Designing a minibinder against ExbD

The target is the biopolymer transporter ExbD from an Acidobacteriota bacterium.

Target sequence: MRNRQQSQQSRTIVIQIVWTTNGQPPALKINQENVRWEDLETRLAEIYLKRAEKVAFVRGDADVDFQYVADVIDVAHHAGVERIGLLTEQPESGGE

Starting binder sequence: DNNVSDELLSEVMEEIIELLKKKLGVKAEPAPKGWVKLQGKDFIMRIRKYGNRLLLRVPTEITYEIVRVLKMVLKLGKDRGVKVVIRPN

Here is the predicted structure of the unmutated complex.
């Protein structure tokens, strides 16, 4: 019978910024859990109160304006995140 | 945005490079394929023209200070009618 202990996966926080429809802000996830923009700071603050490492990764869909990425990083900083890694899931061919 | 002239792209790109020099202390040098490499103390950025836009590559580990300056870059582009696309290296 397997014990349910906190694993290494619970130590990695990835904030995903998911493109939606034109004229609407993108959707947000913390790991696989949907979160509203107005709840992001509170949810991150709760997470990081219990963590020694104040590290998060941010992944934005290719069509997401960087302004939204910057806004998420600002919120994360106010919630106590100290180090931010930017992730890319899709290479943009226009940059080569 | 509307059609953006090559002259406007060049002007805004130079303005962004100067802003990054002033705020982050980077040194600019030309690189292949129209890139300009922006060497900081422990990071590298790169900027080039891309169609009617500017493309700025930024460090994968990003600091709050860099984010604040990138917001100034985005505002500069917006005020000048030039889209700046920011991607991690």
């Amino acid at each position: 019978m397997r014990n349910r202990q906190q694993s290494q996966q619970s130590r990695t926080i990835v904030i995903q910024i998911v493109w939606t429809t034109n004229g609407q802000p993108p959707a947000l996830k913390i790991n696989q859990e949907n979160v509203r923009w107005e709840d992001l700071e509170t949810r991150l603050a709760e997470i990081y109160l219990k963590r020694a490492e104040k590290v998060a990764f941010v992944r934005g869909d290719a069509d997401v304006d960087f302004q939204y990425v910057a806004d998420v990083i600002d919120v994360a900083h106010h919630a106590g995140v100290e180090r931010i890694g930017l992730l890319t899931e899709q290479p943009e061919s226009g940059g080569e | 945005d509307n059609n953006v002239s090559d002259e406007l792209l060049s002007e805004v790109m130079e303005e962004i490079i100067e802003l990054l020099k002033k705020k982050l202390g980077v040194k600019a040098e030309p690189a292949p394929k129209g890139w300009v490499k922006l060497q900081g103390k422990d990071f590298i950025m790169r900027i080039r023209k891309y169609g009617n836009r500017l493309l700025l590559r930024v460090p994968t580990e990003i600091t709050y200070e860099i984010v604040r300056v990138l917001k100034m870059v985005l505002k500069l582009g917006k005020d000048r009618g030039v889209k700046v696309v920011i991607r991690p290296n």

All structures and binding effects here are computed rather than measured, so they may be mistaken.

1. What does V67M do to a helical binder valine that rests against target A70 and I73? It is predicted to impair binding greatly, so the starting design stays. Methionine touches the same residues, but binder I62 loses its packing against target I84. The longer side chain probably crowds a spot sized for valine and disturbs its neighbour.

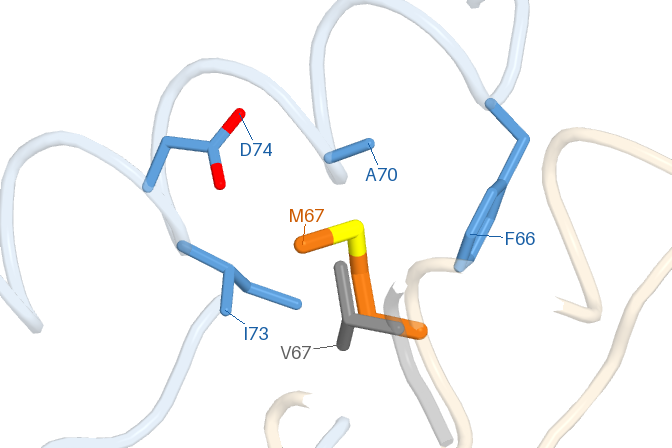
V67M, with the old side chain in gray, the new one in orange, and target F66, A70, I73 and D74 in blue. In every panel, a dashed line is a polar contact in that particular model; the description keeps to bonds found in a majority of the models.

2. Does K33H matter, in a binder loop with no lasting contact with the target? Computed binding is about the same, and lysine stays. Histidine finds no partner either, which likely explains the indifference.

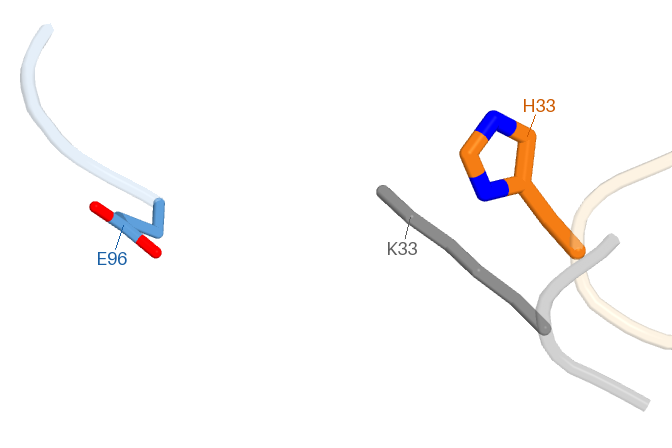
K33H, shown with target E96.

3. Binder loop residue I62 forms a backbone hydrogen bond with target I84 and lies against target I84 and L86, so how does I62L fare? The variant is predicted to bind worse and is dropped. Leucine keeps the hydrogen bond and the L86 contact, but no longer packs against I84. The two side chains are isomers, so the fit seems to depend on isoleucine's branch being next to the backbone.

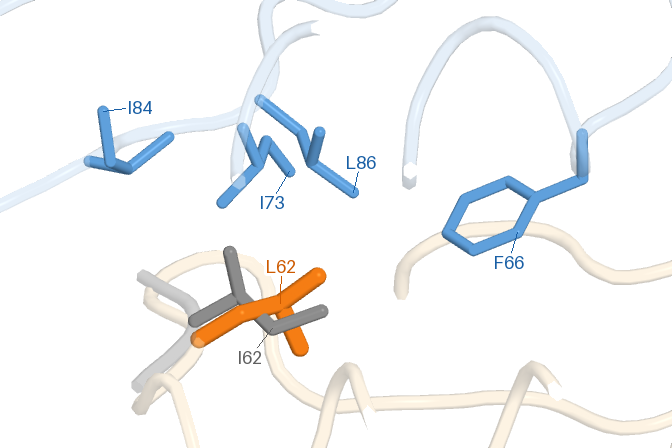
I62L, shown with target F66, I73, I84 and L86.

4. What follows from P88V, where a proline in the binder's last strand leans on target L86? The result is a large predicted loss, and proline stays. Valine touches target L86 and T88, but the binder shifts on the target. Proline's ring restricts the backbone and may help set the docking geometry.

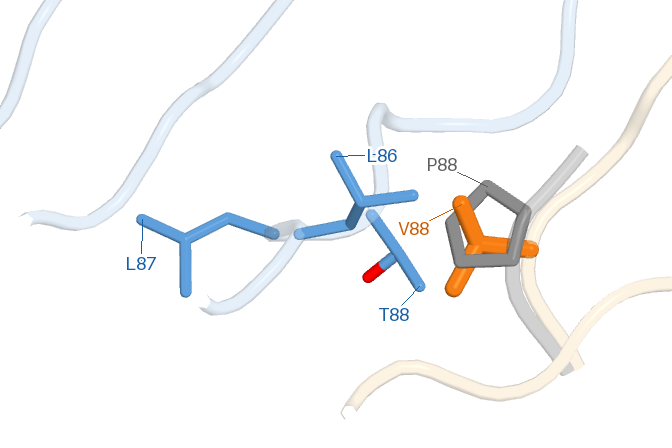
P88V, shown with target L86, L87 and T88.

5. How does E61Y work out for a binder loop glutamate that forms a salt bridge with target R83? Computed binding goes down, so the replacement is discarded. Tyrosine lies against target F57, R83 and G85, but that packing apparently does not make up for putting a bulky, neutral ring in place of an acid beside the arginine.

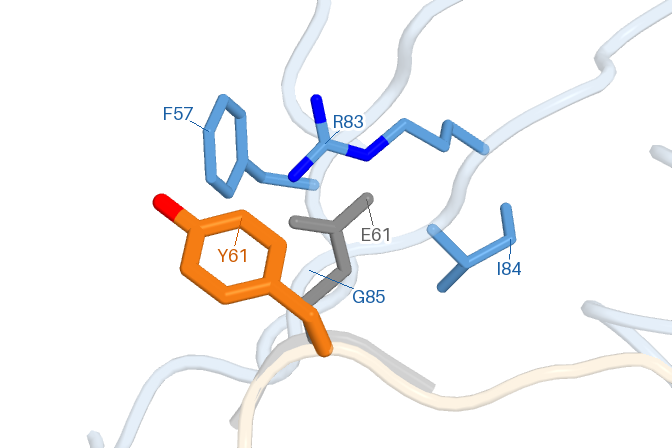
E61Y, shown with target F57, R83, I84 and G85.

6. What about L55F, at a binder strand position that does not consistently touch the target? Predicted binding is essentially unchanged, and leucine stays. The ring reaches target E92, G94 and G95, and binder W35 now meets G95 too. This glycine-rich end of the target is probably flexible, so touching it may be worth little.

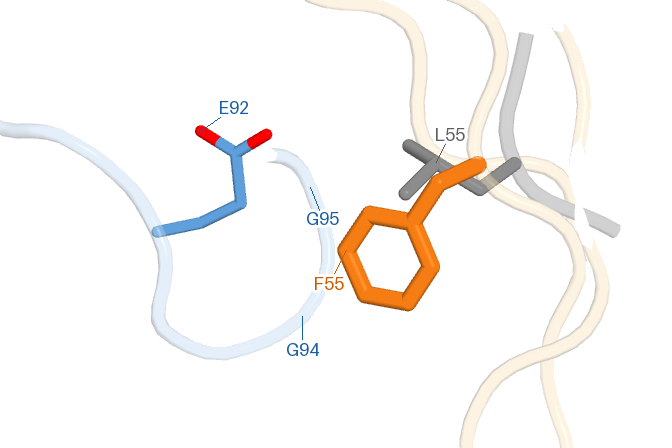
L55F, shown with target E92, G94 and G95.

7. Binder helix residue K71 touches target A70 and forms a salt bridge with target D74, so what does K71R do? It is predicted to improve binding, and the variant becomes the best design so far. Arginine keeps those contacts, and adds a salt bridge with target D71 and a hydrogen bond to the backbone of target A70. Its broad guanidinium group can donate hydrogen bonds in several directions, which likely suits this acidic helix face.

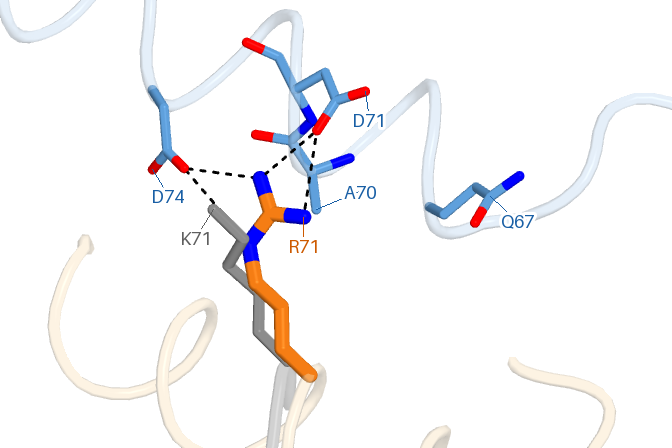
K71R, shown with target Q67, A70, D71 and D74.

8. What happens with Y50F/L70N/R71K/P88V? In the binder, strand residue Y50 has no regular partner, helical L70 rests on target F66, R71 engages target A70, D71 and D74, and P88 now touches target L86 and T88. The variant is predicted to bind far worse and is dropped. It cannot be placed reliably on the target, so its contacts are unknown. R71K undoes a predicted gain, P88V was unfavorable alone, and L70N puts a polar group at a hydrophobic contact, so any of them may contribute.

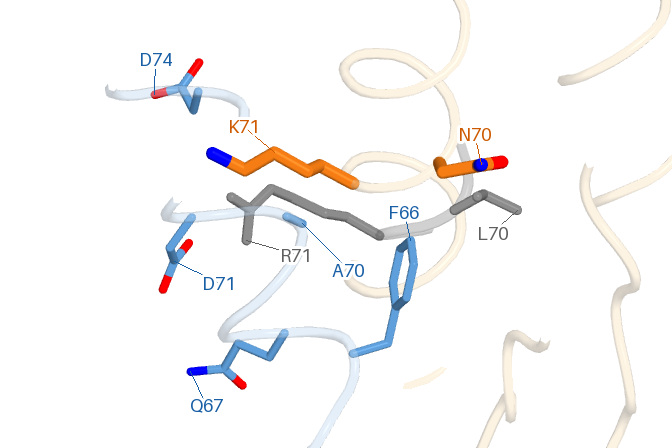
R71K and L70N, shown with target F66, Q67, A70, D71 and D74.

9. Does V85I make a difference, at a residue of the binder's last strand with no persistent target contact? Computed binding holds level, and valine stays. Isoleucine does not engage the target either, so its extra carbon presumably has nothing to offer.

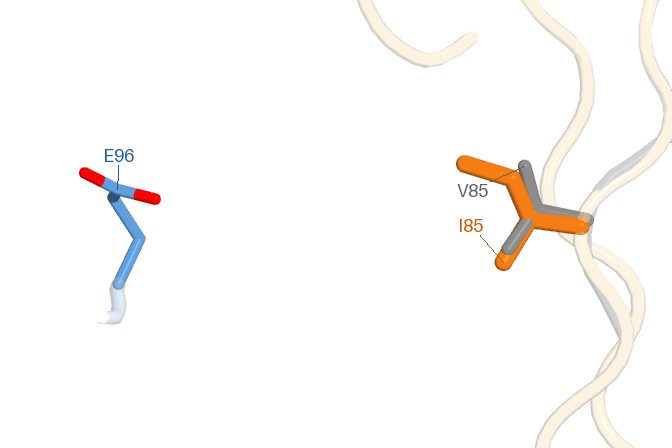
V85I, shown with target E96.

10. How does I62L behave with binder R71 in place, and the isoleucine still against target I84 and L86? It is predicted to destabilize the complex severely and is discarded. Again the backbone hydrogen bond and L86 contact survive while the packing against I84 disappears, which supports a need for isoleucine's shape. The contacts do not explain why the loss is larger this time.

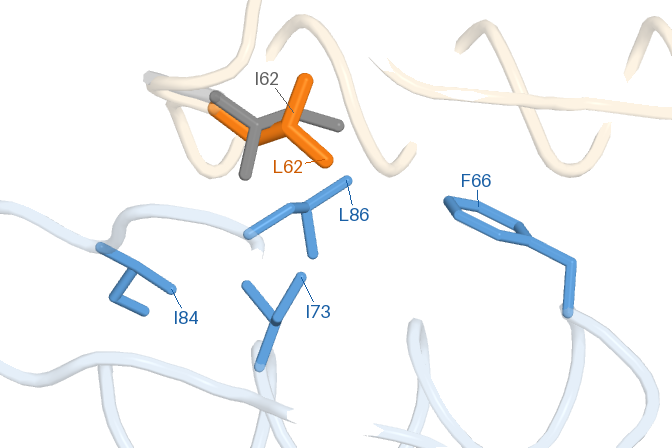
I62L in the binder carrying R71, shown with target F66, I73, I84 and L86.

11. What comes of Y64F, which removes the hydroxyl from a binder helix tyrosine lying against target H77? It brings a predicted gain and is carried forward. Phenylalanine keeps H77 and also reaches target I73, E82 and I84. With no hydroxyl needing water or a hydrogen-bond partner, the ring can probably settle further into this largely hydrophobic patch.

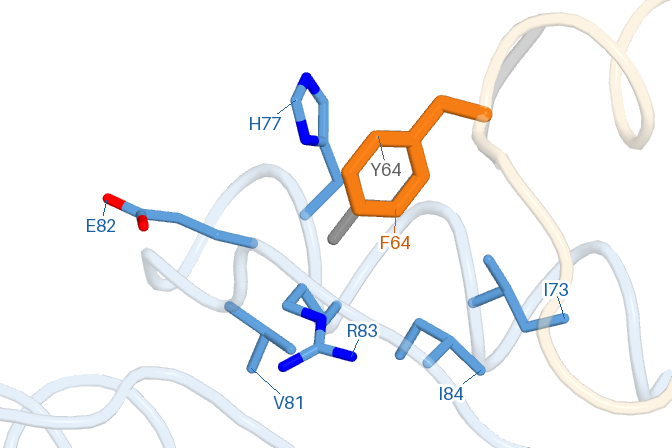
Y64F, shown with target I73, H77, V81, E82, R83 and I84.

12. How does P30E/Y50K/I66Q/L74M compare? Binder strand residues P30 and Y50 and helix residue I66 have no lasting target contact, while binder L74, on the helix, touches target F66. The variant is predicted to bind better and becomes the best design so far. Binder K50 forms a salt bridge with target E96, and M74 spans target F66 and Q67, while binder E30 and Q66 remain unengaged. Binder R87 loses its hydrogen bond to the backbone of target A62. The new charge pair or methionine's longer reach could be responsible, but this variant cannot separate the replacements.

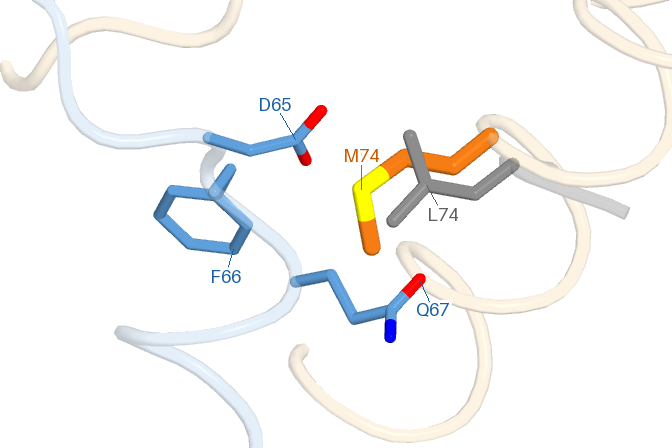
L74M, shown with target D65, F66 and Q67.

13. What is the effect of R57K, at a binder strand position with no regular target partner? Predicted binding hardly moves, so arginine stays. Lysine keeps the charge and also lacks a partner. Binder R87 regains its hydrogen bond to target A62, which suggests that this bond counts for little.

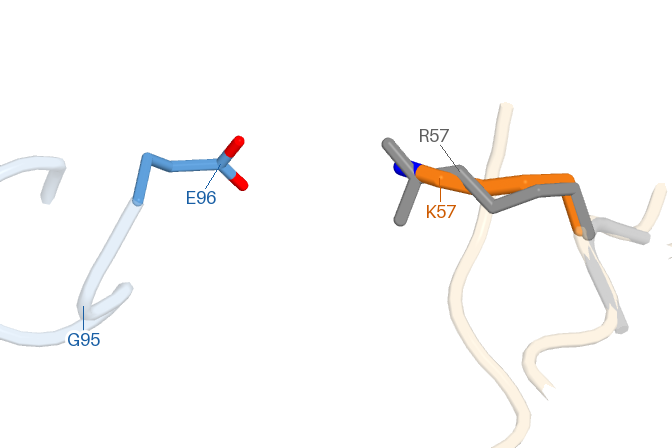
R57K, shown with target G95 and E96.

14. What if E61D shortens the binder loop acid that pairs with target R83? The variant is predicted to bind about equally well and is not adopted. Aspartate loses the salt bridge and only grazes target I84, while binder R87 again bonds to target A62. The bridge thus seems dispensable, and the predicted loss with tyrosine may reflect its bulk or the missing negative charge.

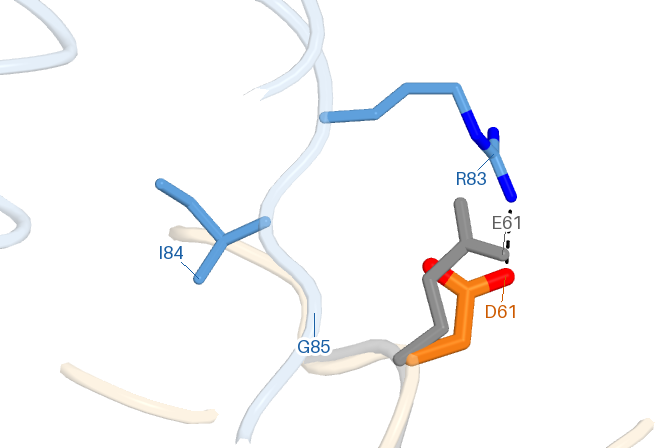
E61D, shown with target R83, I84 and G85.

15. Does W35N change anything, by removing a large ring that sits on a binder strand without a persistent target contact? Computed binding stays where it was, and tryptophan is retained. Asparagine makes no lasting contact either, so the position appears to contribute little to the interface.

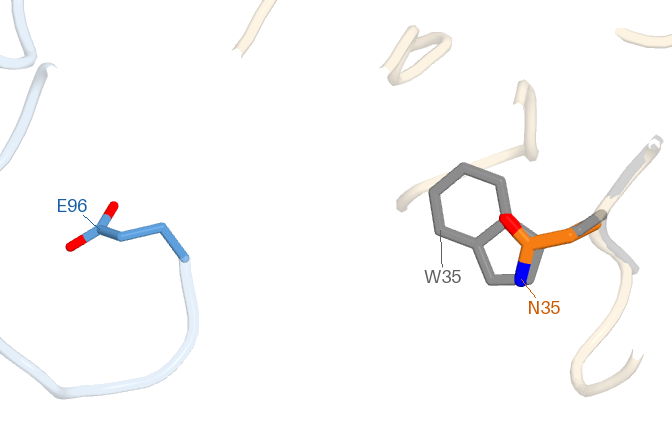
W35N, shown with target E96.

16. How does R57K/F64Q/R71Y/I86Y fare? In the binder, R57 has no partner, F64 sits against target I73, H77, E82 and I84, R71 engages target A70, D71 and D74, and strand residue I86 touches target F66. Computed binding goes down sharply, and the variant is dropped. The binder shifts: Q64 keeps only H77 and hydrogen-bonds to target D74, Y71 trades the salt bridges for target F66 and Q67, and Y86 touches target F66 and L86. Binder E61 now packs against target R83 and binder K78 pairs with target D65, but binder M74 leaves target Q67 and P88 leaves target L86. Losing F64 and R71 is a likely cause, though I86Y may share the blame.

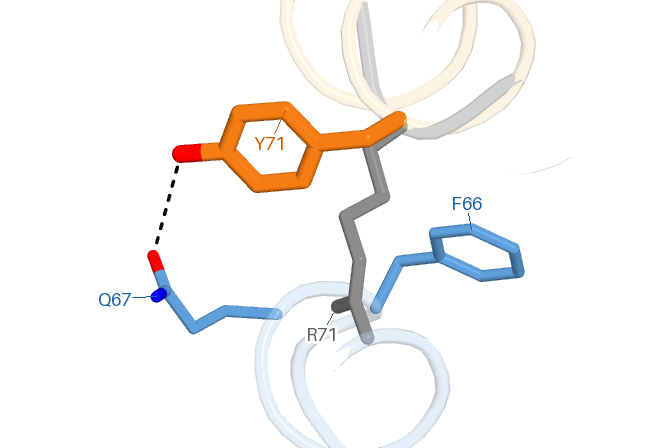
R71Y, with the old binder laid onto the new pose, shown with target F66 and Q67.

17. What does E61W/I62Y/F64S/P88D do? Binder E61 pairs with target R83, I62 lies on target I84 and L86, F64 covers the patch around target I73 and H77, and P88 meets target L86 and T88. The combination is predicted to impair binding greatly and is discarded. No trustworthy bound arrangement emerges to show new contacts. Plausibly, large rings crowd the binder loop while serine and aspartate remove hydrophobic packing, but no single replacement can be blamed.

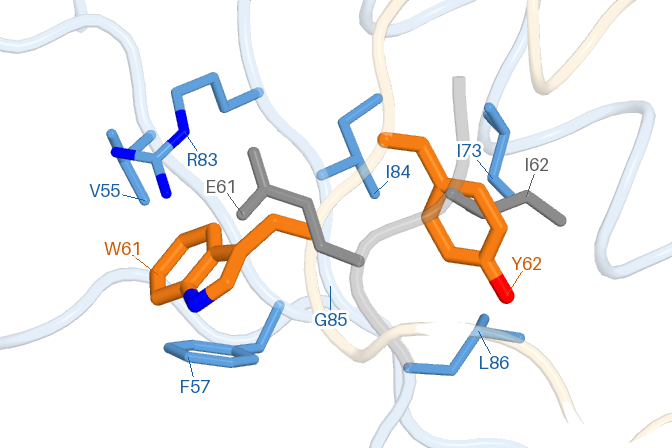
E61W and I62Y, shown with target V55, F57, I73, R83, I84, G85 and L86.

18. What happens when K50Y restores tyrosine at the binder strand position that forms a salt bridge with target E96? Predicted binding is about the same, and lysine stays. Tyrosine has no lasting target contact, so the bridge seems to add little. That leaves L74M as the likeliest source of the predicted gain in variant 12, although it is never tested alone.

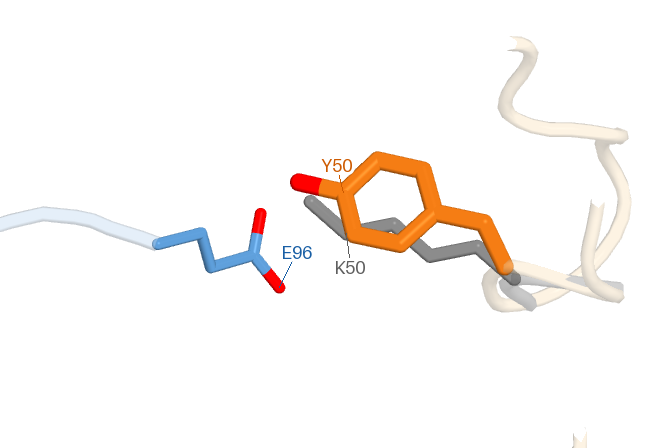
K50Y, shown with target E96.

The best design overall is variant 12, which carries P30E/Y50K/Y64F/I66Q/K71R/L74M. It is predicted to bind far better than the starting design, and its interface is modelled with confidence.

Final binder sequence: DNNVSDELLSEVMEEIIELLKKKLGVKAEEAPKGWVKLQGKDFIMRIRKKGNRLLLRVPTEITFEQVRVLRMVMKLGKDRGVKVVIRPN

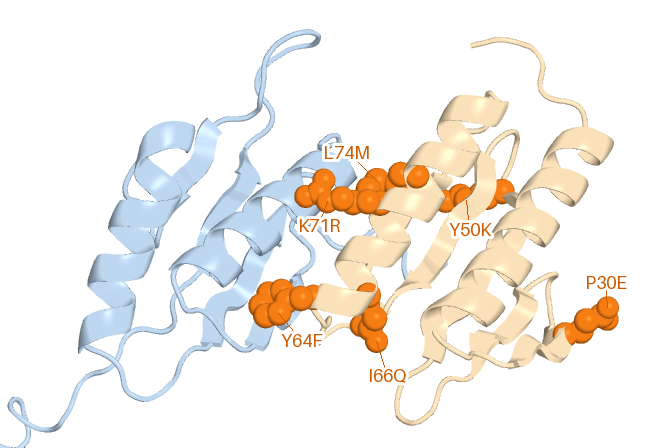
The final complex, with the target in pale blue, the binder in pale orange, and side chains that differ from the start as orange spheres.

The predictions favor a binder that pairs with the target's strand and covers the helix beside it. Binder T60 and I62 form backbone hydrogen bonds with target L86 and I84, respectively, and position 62 prefers isoleucine to leucine. On the binder helix, the favored side chains are phenylalanine at 64 for the patch around target I73, H77 and I84, a compact valine at 67, and arginine at 71 for target D71 and D74. Hydrophobic binder residues L70, M74 and I86 surround target F66, though their separate contributions are untested. Proline is favored at binder position 88, and either acid serves at 61.

The predictions argue against methionine at binder position 67, tyrosine at 61, valine at 88, and combinations that put polar residues on the hydrophobic contacts. Extra contacts with the target's tail, from E92 to E96, bring little predicted benefit, as do single replacements away from the interface.